# Shaping a minibinder against Schistosoma replication factor C subunit 5

The starting design is a helical minibinder of 79 residues, and the model cannot settle on how it sits against its target, replication factor C subunit 5 from Schistosoma. Every structure and binding effect described here comes from computation, not measurement.

Target sequence: MSVCVFEKLHQMKGKQKSLLFLFSVDLTDDGVKAIYQFASGDMRKSINLLQSTSMSSKTVDGPSVYACVAYPSPAEVRSLLDHVLNEPISTAYHNITTVKNLKGIALQDIITEIHPLIMRIDLPDAIRCDLLIALSDIENRMSQGASERLQLGAFVSAFTRAKIALESKIP

Starting binder: MERFRRELERLLDEYLGDTAGLPAATRDRRRRLRRALRLRVRRGVEAAFRENPPEDEAGAEAVAERFLRVARRVLRAAQ

This is the structural model for those sequences.
Amino acid sequence: MSVCVFEKLHQMKGKQKSLLFLFSVDLTDDGVKAIYQFASGDMRKSINLLQSTSMSSKTVDGPSVYACVAYPSPAEVRSLLDHVLNEPISTAYHNITTVKNLKGIALQDIITEIHPLIMRIDLPDAIRCDLLIALSDIENRMSQGASERLQLGAFVSAFTRAKIALESKIP
Amino acid sequence: MERFRRELERLLDEYLGDTAGLPAATRDRRRRLRRALRLRVRRGVEAAFRENPPEDEAGAEAVAERFLRVARRVLRAAQ
């Protein structure tokens, strides 16, 4: 799939003068995957995203595409999950707020990407159930117009409760 | 995919459907869990297809059945 998008971009380089920038773009394999993900297979969107990312980064790679669209990267999501499970509530809240403010990332997108990771980590099913309910409640409240700032507090609180429950079960 | 949605709703009704005589808090928790599991199925399938797109209908059904199995585990844990 990523090879197919890369091949199509190469085919277009010779056909239009407005696409001459493609000859100077340093595009990596994970950059192609990221562009495909956010452009949803639309070649016009792919070219626009590639051009926008190349204006702010020498190399168009996965991280640079994610930064360009202000979407949390897989590495950032994994780091956030580690923080909320291992840090005191106030430290976790501060770190997430700082990252969100610096990168323009929405809480909704963090929840969307952290959900599959909750499925994969080794948690007691009861604790996993409580986390899933809490995240669904947060998303529902935000869809009804609730403050993202307040829902960030609820997000950190849900993971803190899970952490406490896990610690009480360790012999 | 429509068969998968019907099967998920059947599971939700089996474990969570009889609310008669239950305390209000228990009914509320069941409603929230039902919403959470519907969301989880959508997100899980979307993530699985993004990571490793299935080549045919059988592959798509295998992915869906995996998420139904996880949903059943969660529903049992909620009892």
């Amino acid at each position: 799939m990523s090879v197919c998008v890369f091949e199509k971009l190469h085919q277009m380089k010779g056909k239009q003068k407005s696409l001459l920038f493609l000859f100077s773009v340093d595009l990596t394999d994970d950059g192609v995957k990221a562009i495909y993900q956010f452009a949803s297979g639309d070649m016009r969107k792919s070219i626009n995203l590639l051009q926008s990312t190349s204006m702010s980064s020498k190399t168009v790679d996965g991280p640079s595409v994610y930064a360009c669209v202000a979407y949390p990267s897989p590495a950032e999501v994994r780091s956030l999950l580690d923080h909320v499970l291992n840090e005191p509530i106030s430290t976790a809240y501060h770190n997430i707020t700082t990252v969100k403010n610096l990168k323009g990332i929405a809480l909704q997108d963090i929840i969307t990407e952290i959900h599959p990771l909750i499925m994969r980590i080794d948690l007691p099913d009861a604790i996993r159930c409580d986390l899933l309910i809490a995240l669904s409640d947060i998303e529902n409240r935000m869809s009804q117009g609730a403050s993202e700032r307040l829902q960030l507090g609820a997000f950190v609180s849900a993971f803190t409760r899970a952490k406490i429950a896990l610690e009480s079960k360790i012999p | 995919m429509e068969r998968f949605r019907r099967e998920l709703e059947r599971l939700l009704d089996e474990y969570l459907g009889d609310t008669a005589g239950l305390p209000a808090a228990t009914r509320d928790r069941r409603r929230r869990l039902r919403r959470a599991l519907r969301l989880r199925v959508r997100r899980g399938v979307e993530a699985a297809f993004r990571e490793n797109p299935p080549e045919d209908e059988a592959g798509a059904e295998a992915v869906a059945e995996r998420f139904l199995r996880v949903a059943r585990r969660v529903l049992r844990a909620a009892q």

Each step mutates the incumbent, the best design so far. Mutations always refer to the binder.

## Along helix 2

Step 1. Binder A24 has no assignable contacts in this unplaced design. What does adding a negative charge with A24D do?

Result: The variant scores level with the start, which remains the incumbent. Its position is still unresolved.

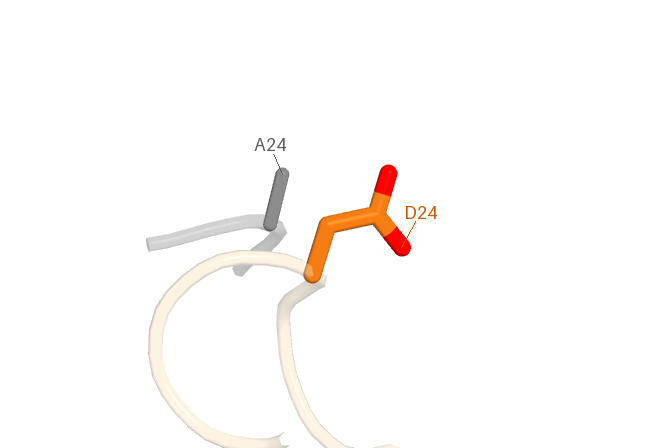
A24D, with the old side chain gray and the new one orange; target residues, blue in these close-ups, are too distant to be drawn. In every panel, a dashed line is a polar contact in that particular model; some don't hold up in repeat predictions, and the text doesn't count them.

Step 2. Binder R32 and L33 also lack known partners. How does R32L/L33V fare?

Result: It scores below the incumbent. Neither design docks convincingly, so contacts cannot explain the difference.

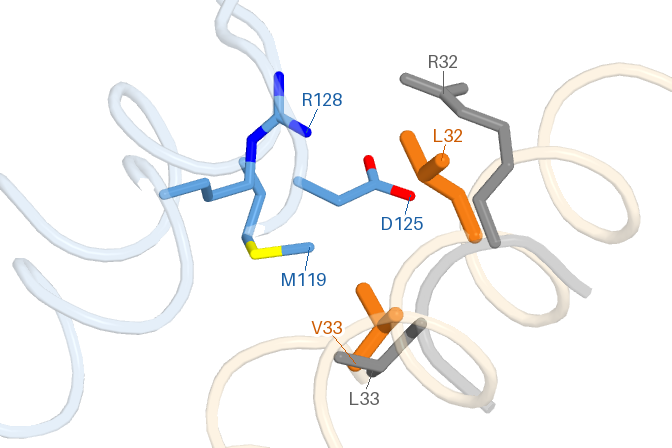
R32L/L33V near target M119, D125 and R128, with the old binder overlaid on the new pose.

Step 3. Binder R43 and E46 are likewise unplaced. What follows from R43F/E46R?

Result: The modelled interface improves, and this pair is carried forward. A defined pose appears, with binder F43 against target T112 and binder R46 making no lasting contact. The ring may provide a nonpolar anchor, though the two mutations are not tested separately.

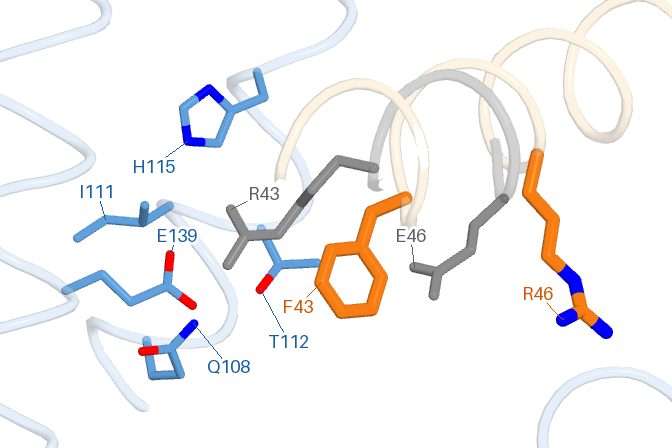
R43F/E46R with target Q108, I111, T112, H115 and E139.

## Helices 2 and 3 together

Step 4. Binder A36 rests on target L132, and its backbone hydrogen-bonds to target S136. Binder R73 forms a salt bridge with target D125, near the like-charged target R128. What does A36L/R73L do?

Result: It is predicted to destabilize the complex severely, and the pose dissolves. Leucine may be too bulky at 36, but the salt bridge is removed at the same time.

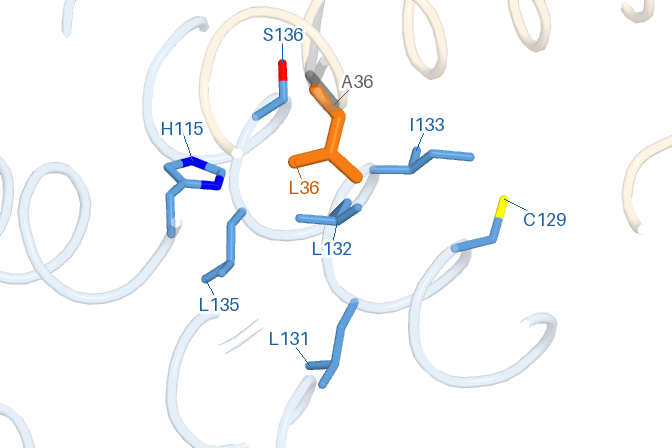
A36L, overlaid on the earlier pose, near target L132, I133 and S136.

Step 5. Binder F43 lies on target T112, while binder A78 grazes target C129. How does F43E/A78L compare?

Result: This is a large predicted loss, with no reliable placement. Trading the ring for a carboxylate near the target's acidic E113 is a plausible cause, although the larger leucine could contribute.

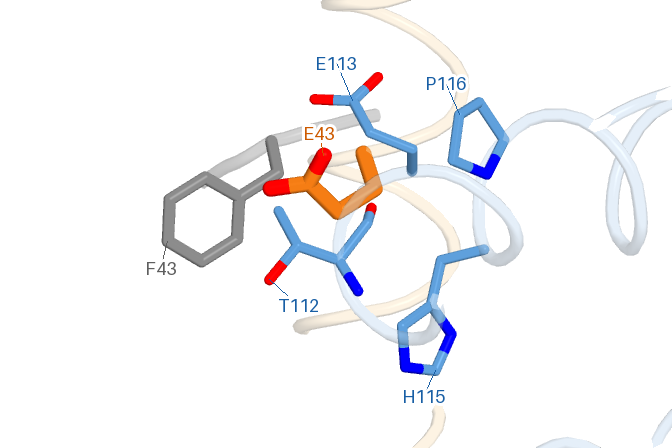
F43E, overlaid on the earlier pose, near target T112, E113, H115 and P116.

Step 6. Binder A36 contacts target L132 and S136. Binder R50 leans on target Q37 and pairs with target E113. What happens with A36G/R50M?

Result: The modelled interface deteriorates sharply, and docking becomes uncertain. Glycine removes a packing methyl group and tends to loosen helices, while methionine cannot form the salt bridge. Either could be responsible.

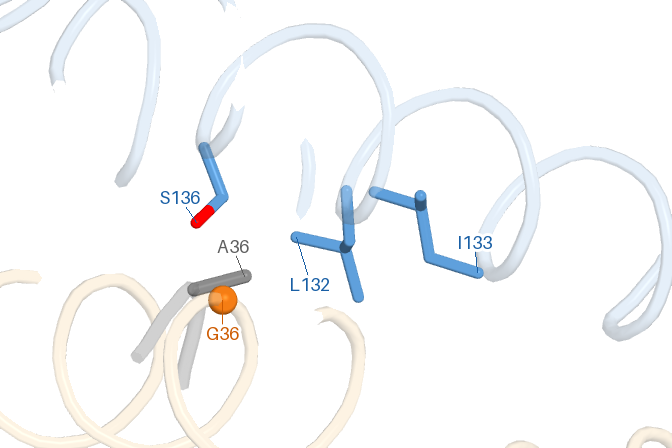
A36G with target L132, I133 and S136.

Step 7. Neither binder R30 nor binder R66 touches the target consistently. What is the effect of R30F/R66A?

Result: A predicted gain makes this the incumbent. Neither new side chain has a steady partner at this stage, but binder R40 leaves target M119 and forms a salt bridge with target E139. The benefit may be indirect; the contacts do not settle its source.

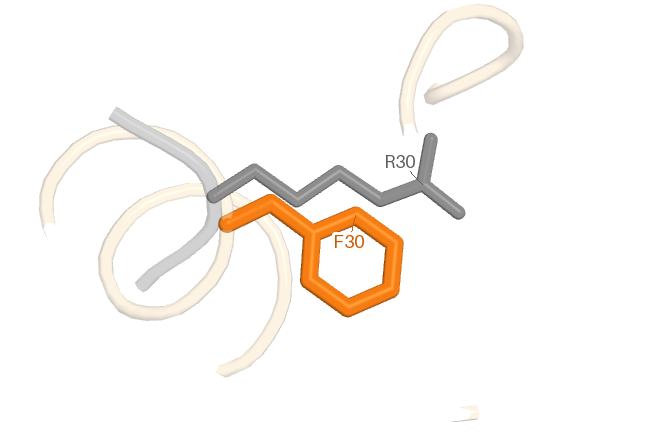
R30F, with no target residue near enough to be drawn.

## Around target M119, L132 and S136

Step 8. Binder L37 brushes target L132, and binder F67 sits on target M119. How does L37Q/F67W fare?

Result: It scores far below the incumbent and has no dependable pose. Tryptophan may overfill the space at M119, or glutamine may weaken the nonpolar packing nearby.

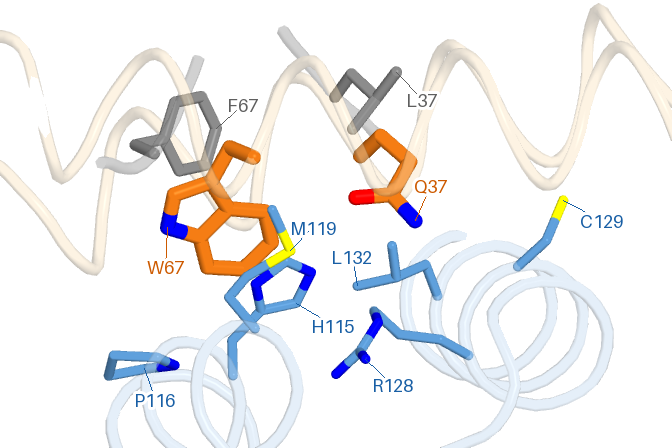
L37Q/F67W, overlaid on the earlier pose, near target P116, M119 and L132.

Step 9. Binder F67 and V70 both contact target M119, and V70 also reaches target R128. What does enlarging both with F67W/V70F do?

Result: The pair is predicted to destabilize the complex greatly, leaving the binder unplaced. Crowding seems likely. F67W is shared with the previous step, which casts suspicion on it without isolating it.

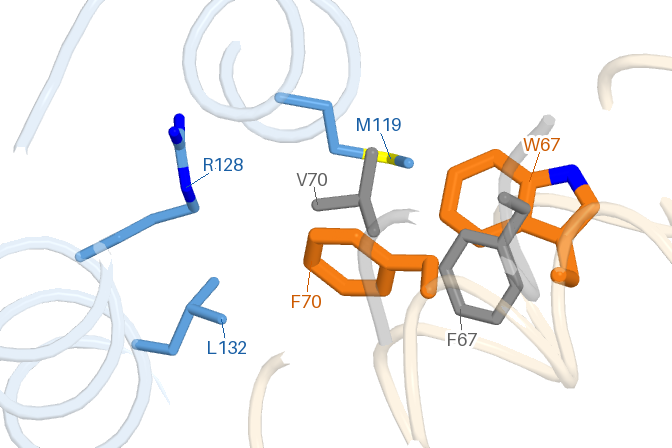
F67W/V70F with target M119, R128 and L132.

Step 10. Binder A36 nestles against target L132, and binder G44 just reaches target P116. What comes of A36V/G44F?

Result: The predicted loss is large, and no clear pose survives. Both mutations add bulk where the helix probably runs close to the target. Leucine, glycine and valine at 36 all accompany losses, suggesting a need for something small and helix-friendly, though each comes with another mutation.

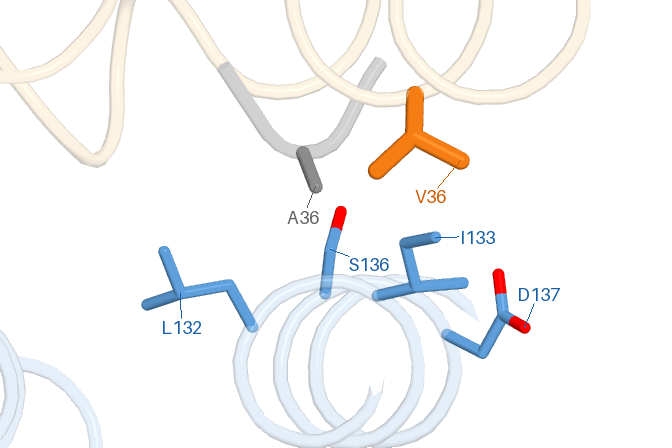
A36V with target L132, I133, S136 and D137.

Step 11. Binder R35 hydrogen-bonds to target S136, pairs with target D137 and lies against target N140. Binder F67 covers target M119. How does R35D/F67V compare?

Result: The modelled interface deteriorates badly and loses its defined arrangement. Aspartate would face a like charge, and valine would cover less of the methionine. Together with the tryptophan variants, this hints that phenylalanine is the fitting size at 67.

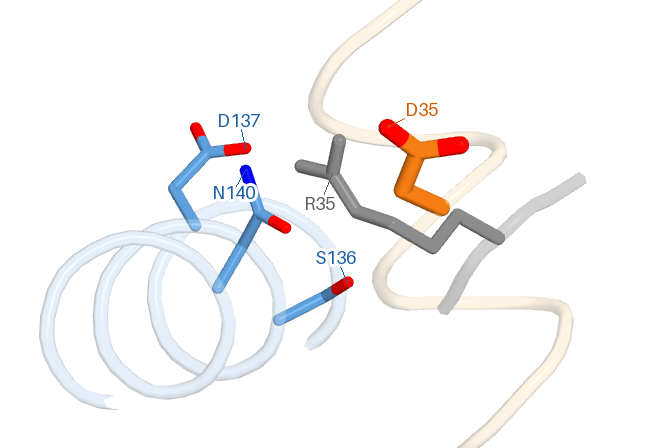
R35D, overlaid on the earlier pose, near target S136, D137 and N140.

## Target H115 and the surrounding surface

Step 12. Binder R40 packs against and hydrogen-bonds to target H115, and forms a salt bridge with target E139. What does R40F do?

Result: It is predicted to stabilize the complex substantially and becomes the incumbent. Binder F40 packs against target H115, M119 and L132, a largely nonpolar patch that probably suits a ring better than a charge.

Binder R35 switches its salt bridge from target D137 to E139 and gains hydrogen bonds to target N140 and the S136 backbone, so E139 keeps a partner. Binder V70 loses contact with target R128, as does binder V74 with target L132.

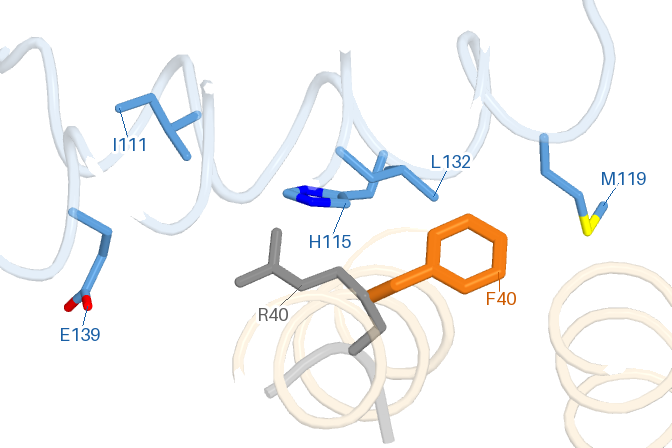
R40F with target I111, H115, M119, L132 and E139.

Step 13. Binder R73 still pairs with target D125, close to target R128. What is the effect of R73L alone?

Result: The prediction is essentially unchanged, and the incumbent stays. Binder L73 only skims target D125, and binder R50 comes off target Y66. Losing the attraction may be offset by relieving repulsion from R128. This points toward A36L as the trouble in step 4, although the background differs.

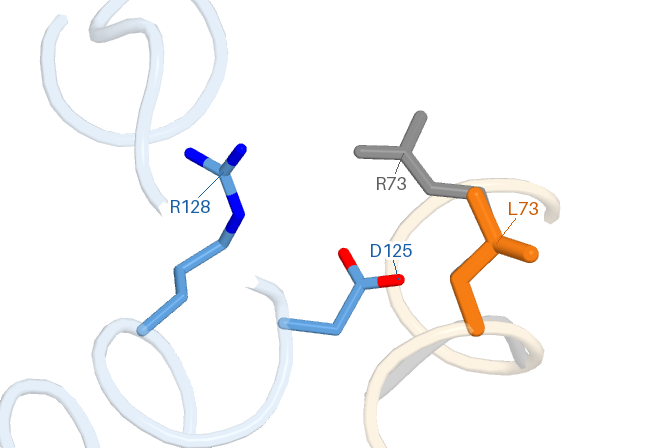
R73L with target D125 and R128.

Step 14. Binder A66 now rests on target M119. How does A66M fare?

Result: It scores far below the incumbent. Binder M66 holds no steady contact, and the pose shifts. Binder R35 returns to target D137, giving up target E139, the N140 hydrogen bond and the S136 backbone, while binder R46 gains a hydrogen bond to target Y71. A long side chain at 66 may prevent close seating, which would also fit the earlier gain when arginine is replaced there.

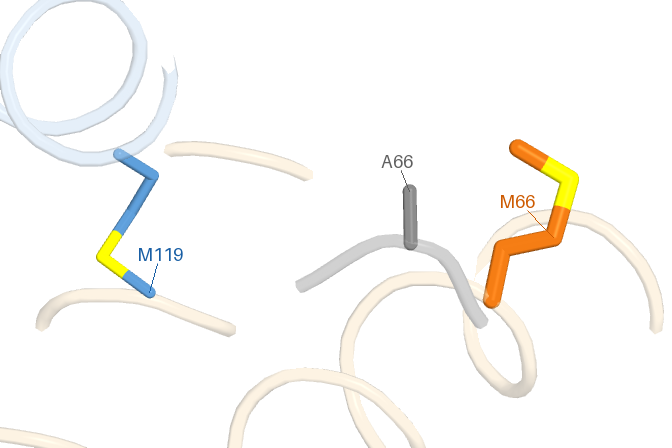
A66M with target M119.

Step 15. Binder L37 lightly touches target L132, and binder L39 packs against target S136 and E139. What does trimming both with L37V/L39A do?

Result: The modelled interface deteriorates, and the incumbent stays. Binder V37 has no steady contact, and binder A39 only grazes target H115 and E139. Binder R29, L33 and R35 lose contacts with target I133, C129 and the S136 backbone, respectively. The smaller side chains probably loosen this stretch of helix.

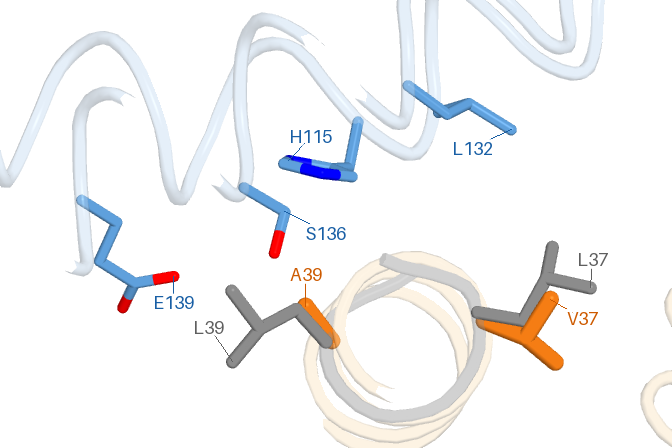
L37V/L39A with target H115, L132, S136 and E139.

## What this target wants

The overall best design comes from step 12 and carries R30F/R40F/R43F/E46R/R66A. It scores far above the start, with a confidently modelled interface.

Final binder: MERFRRELERLLDEYLGDTAGLPAATRDRFRRLRRALRLFVRFGVRAAFRENPPEDEAGAEAVAEAFLRVARRVLRAAQ

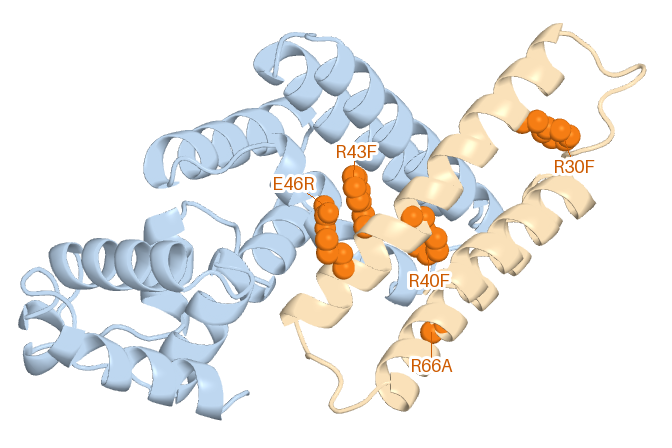
The final complex, with the target pale blue, the binder pale orange and side chains that differ from the start as orange spheres.

The predictions favor an aromatic center: binder F40 on target H115, M119 and L132, binder F43 on target T112, H115 and E139, and binder F67 on target P116 and M119. Position 40 has the clearest evidence, because its mutation stands alone. Around these rings, they favor alanine at binder 36 and 66, and keeping binder L37, L39, G44 and V70, though most of that evidence comes from paired mutations.

At the rim, the preferred model matches charges: binder R35 with target E139, binder R50 with target E113, and binder R29, R32 and E51 with target D130, D137 and R120, respectively. The salt bridge from binder R73 appears dispensable.

The predictions argue against lengthening binder 66 and, more tentatively, against added bulk at 36, 44, 67 or 70, shrinking the side chains at 36, 37, 39 or 67, and acidic residues at 35 or 43.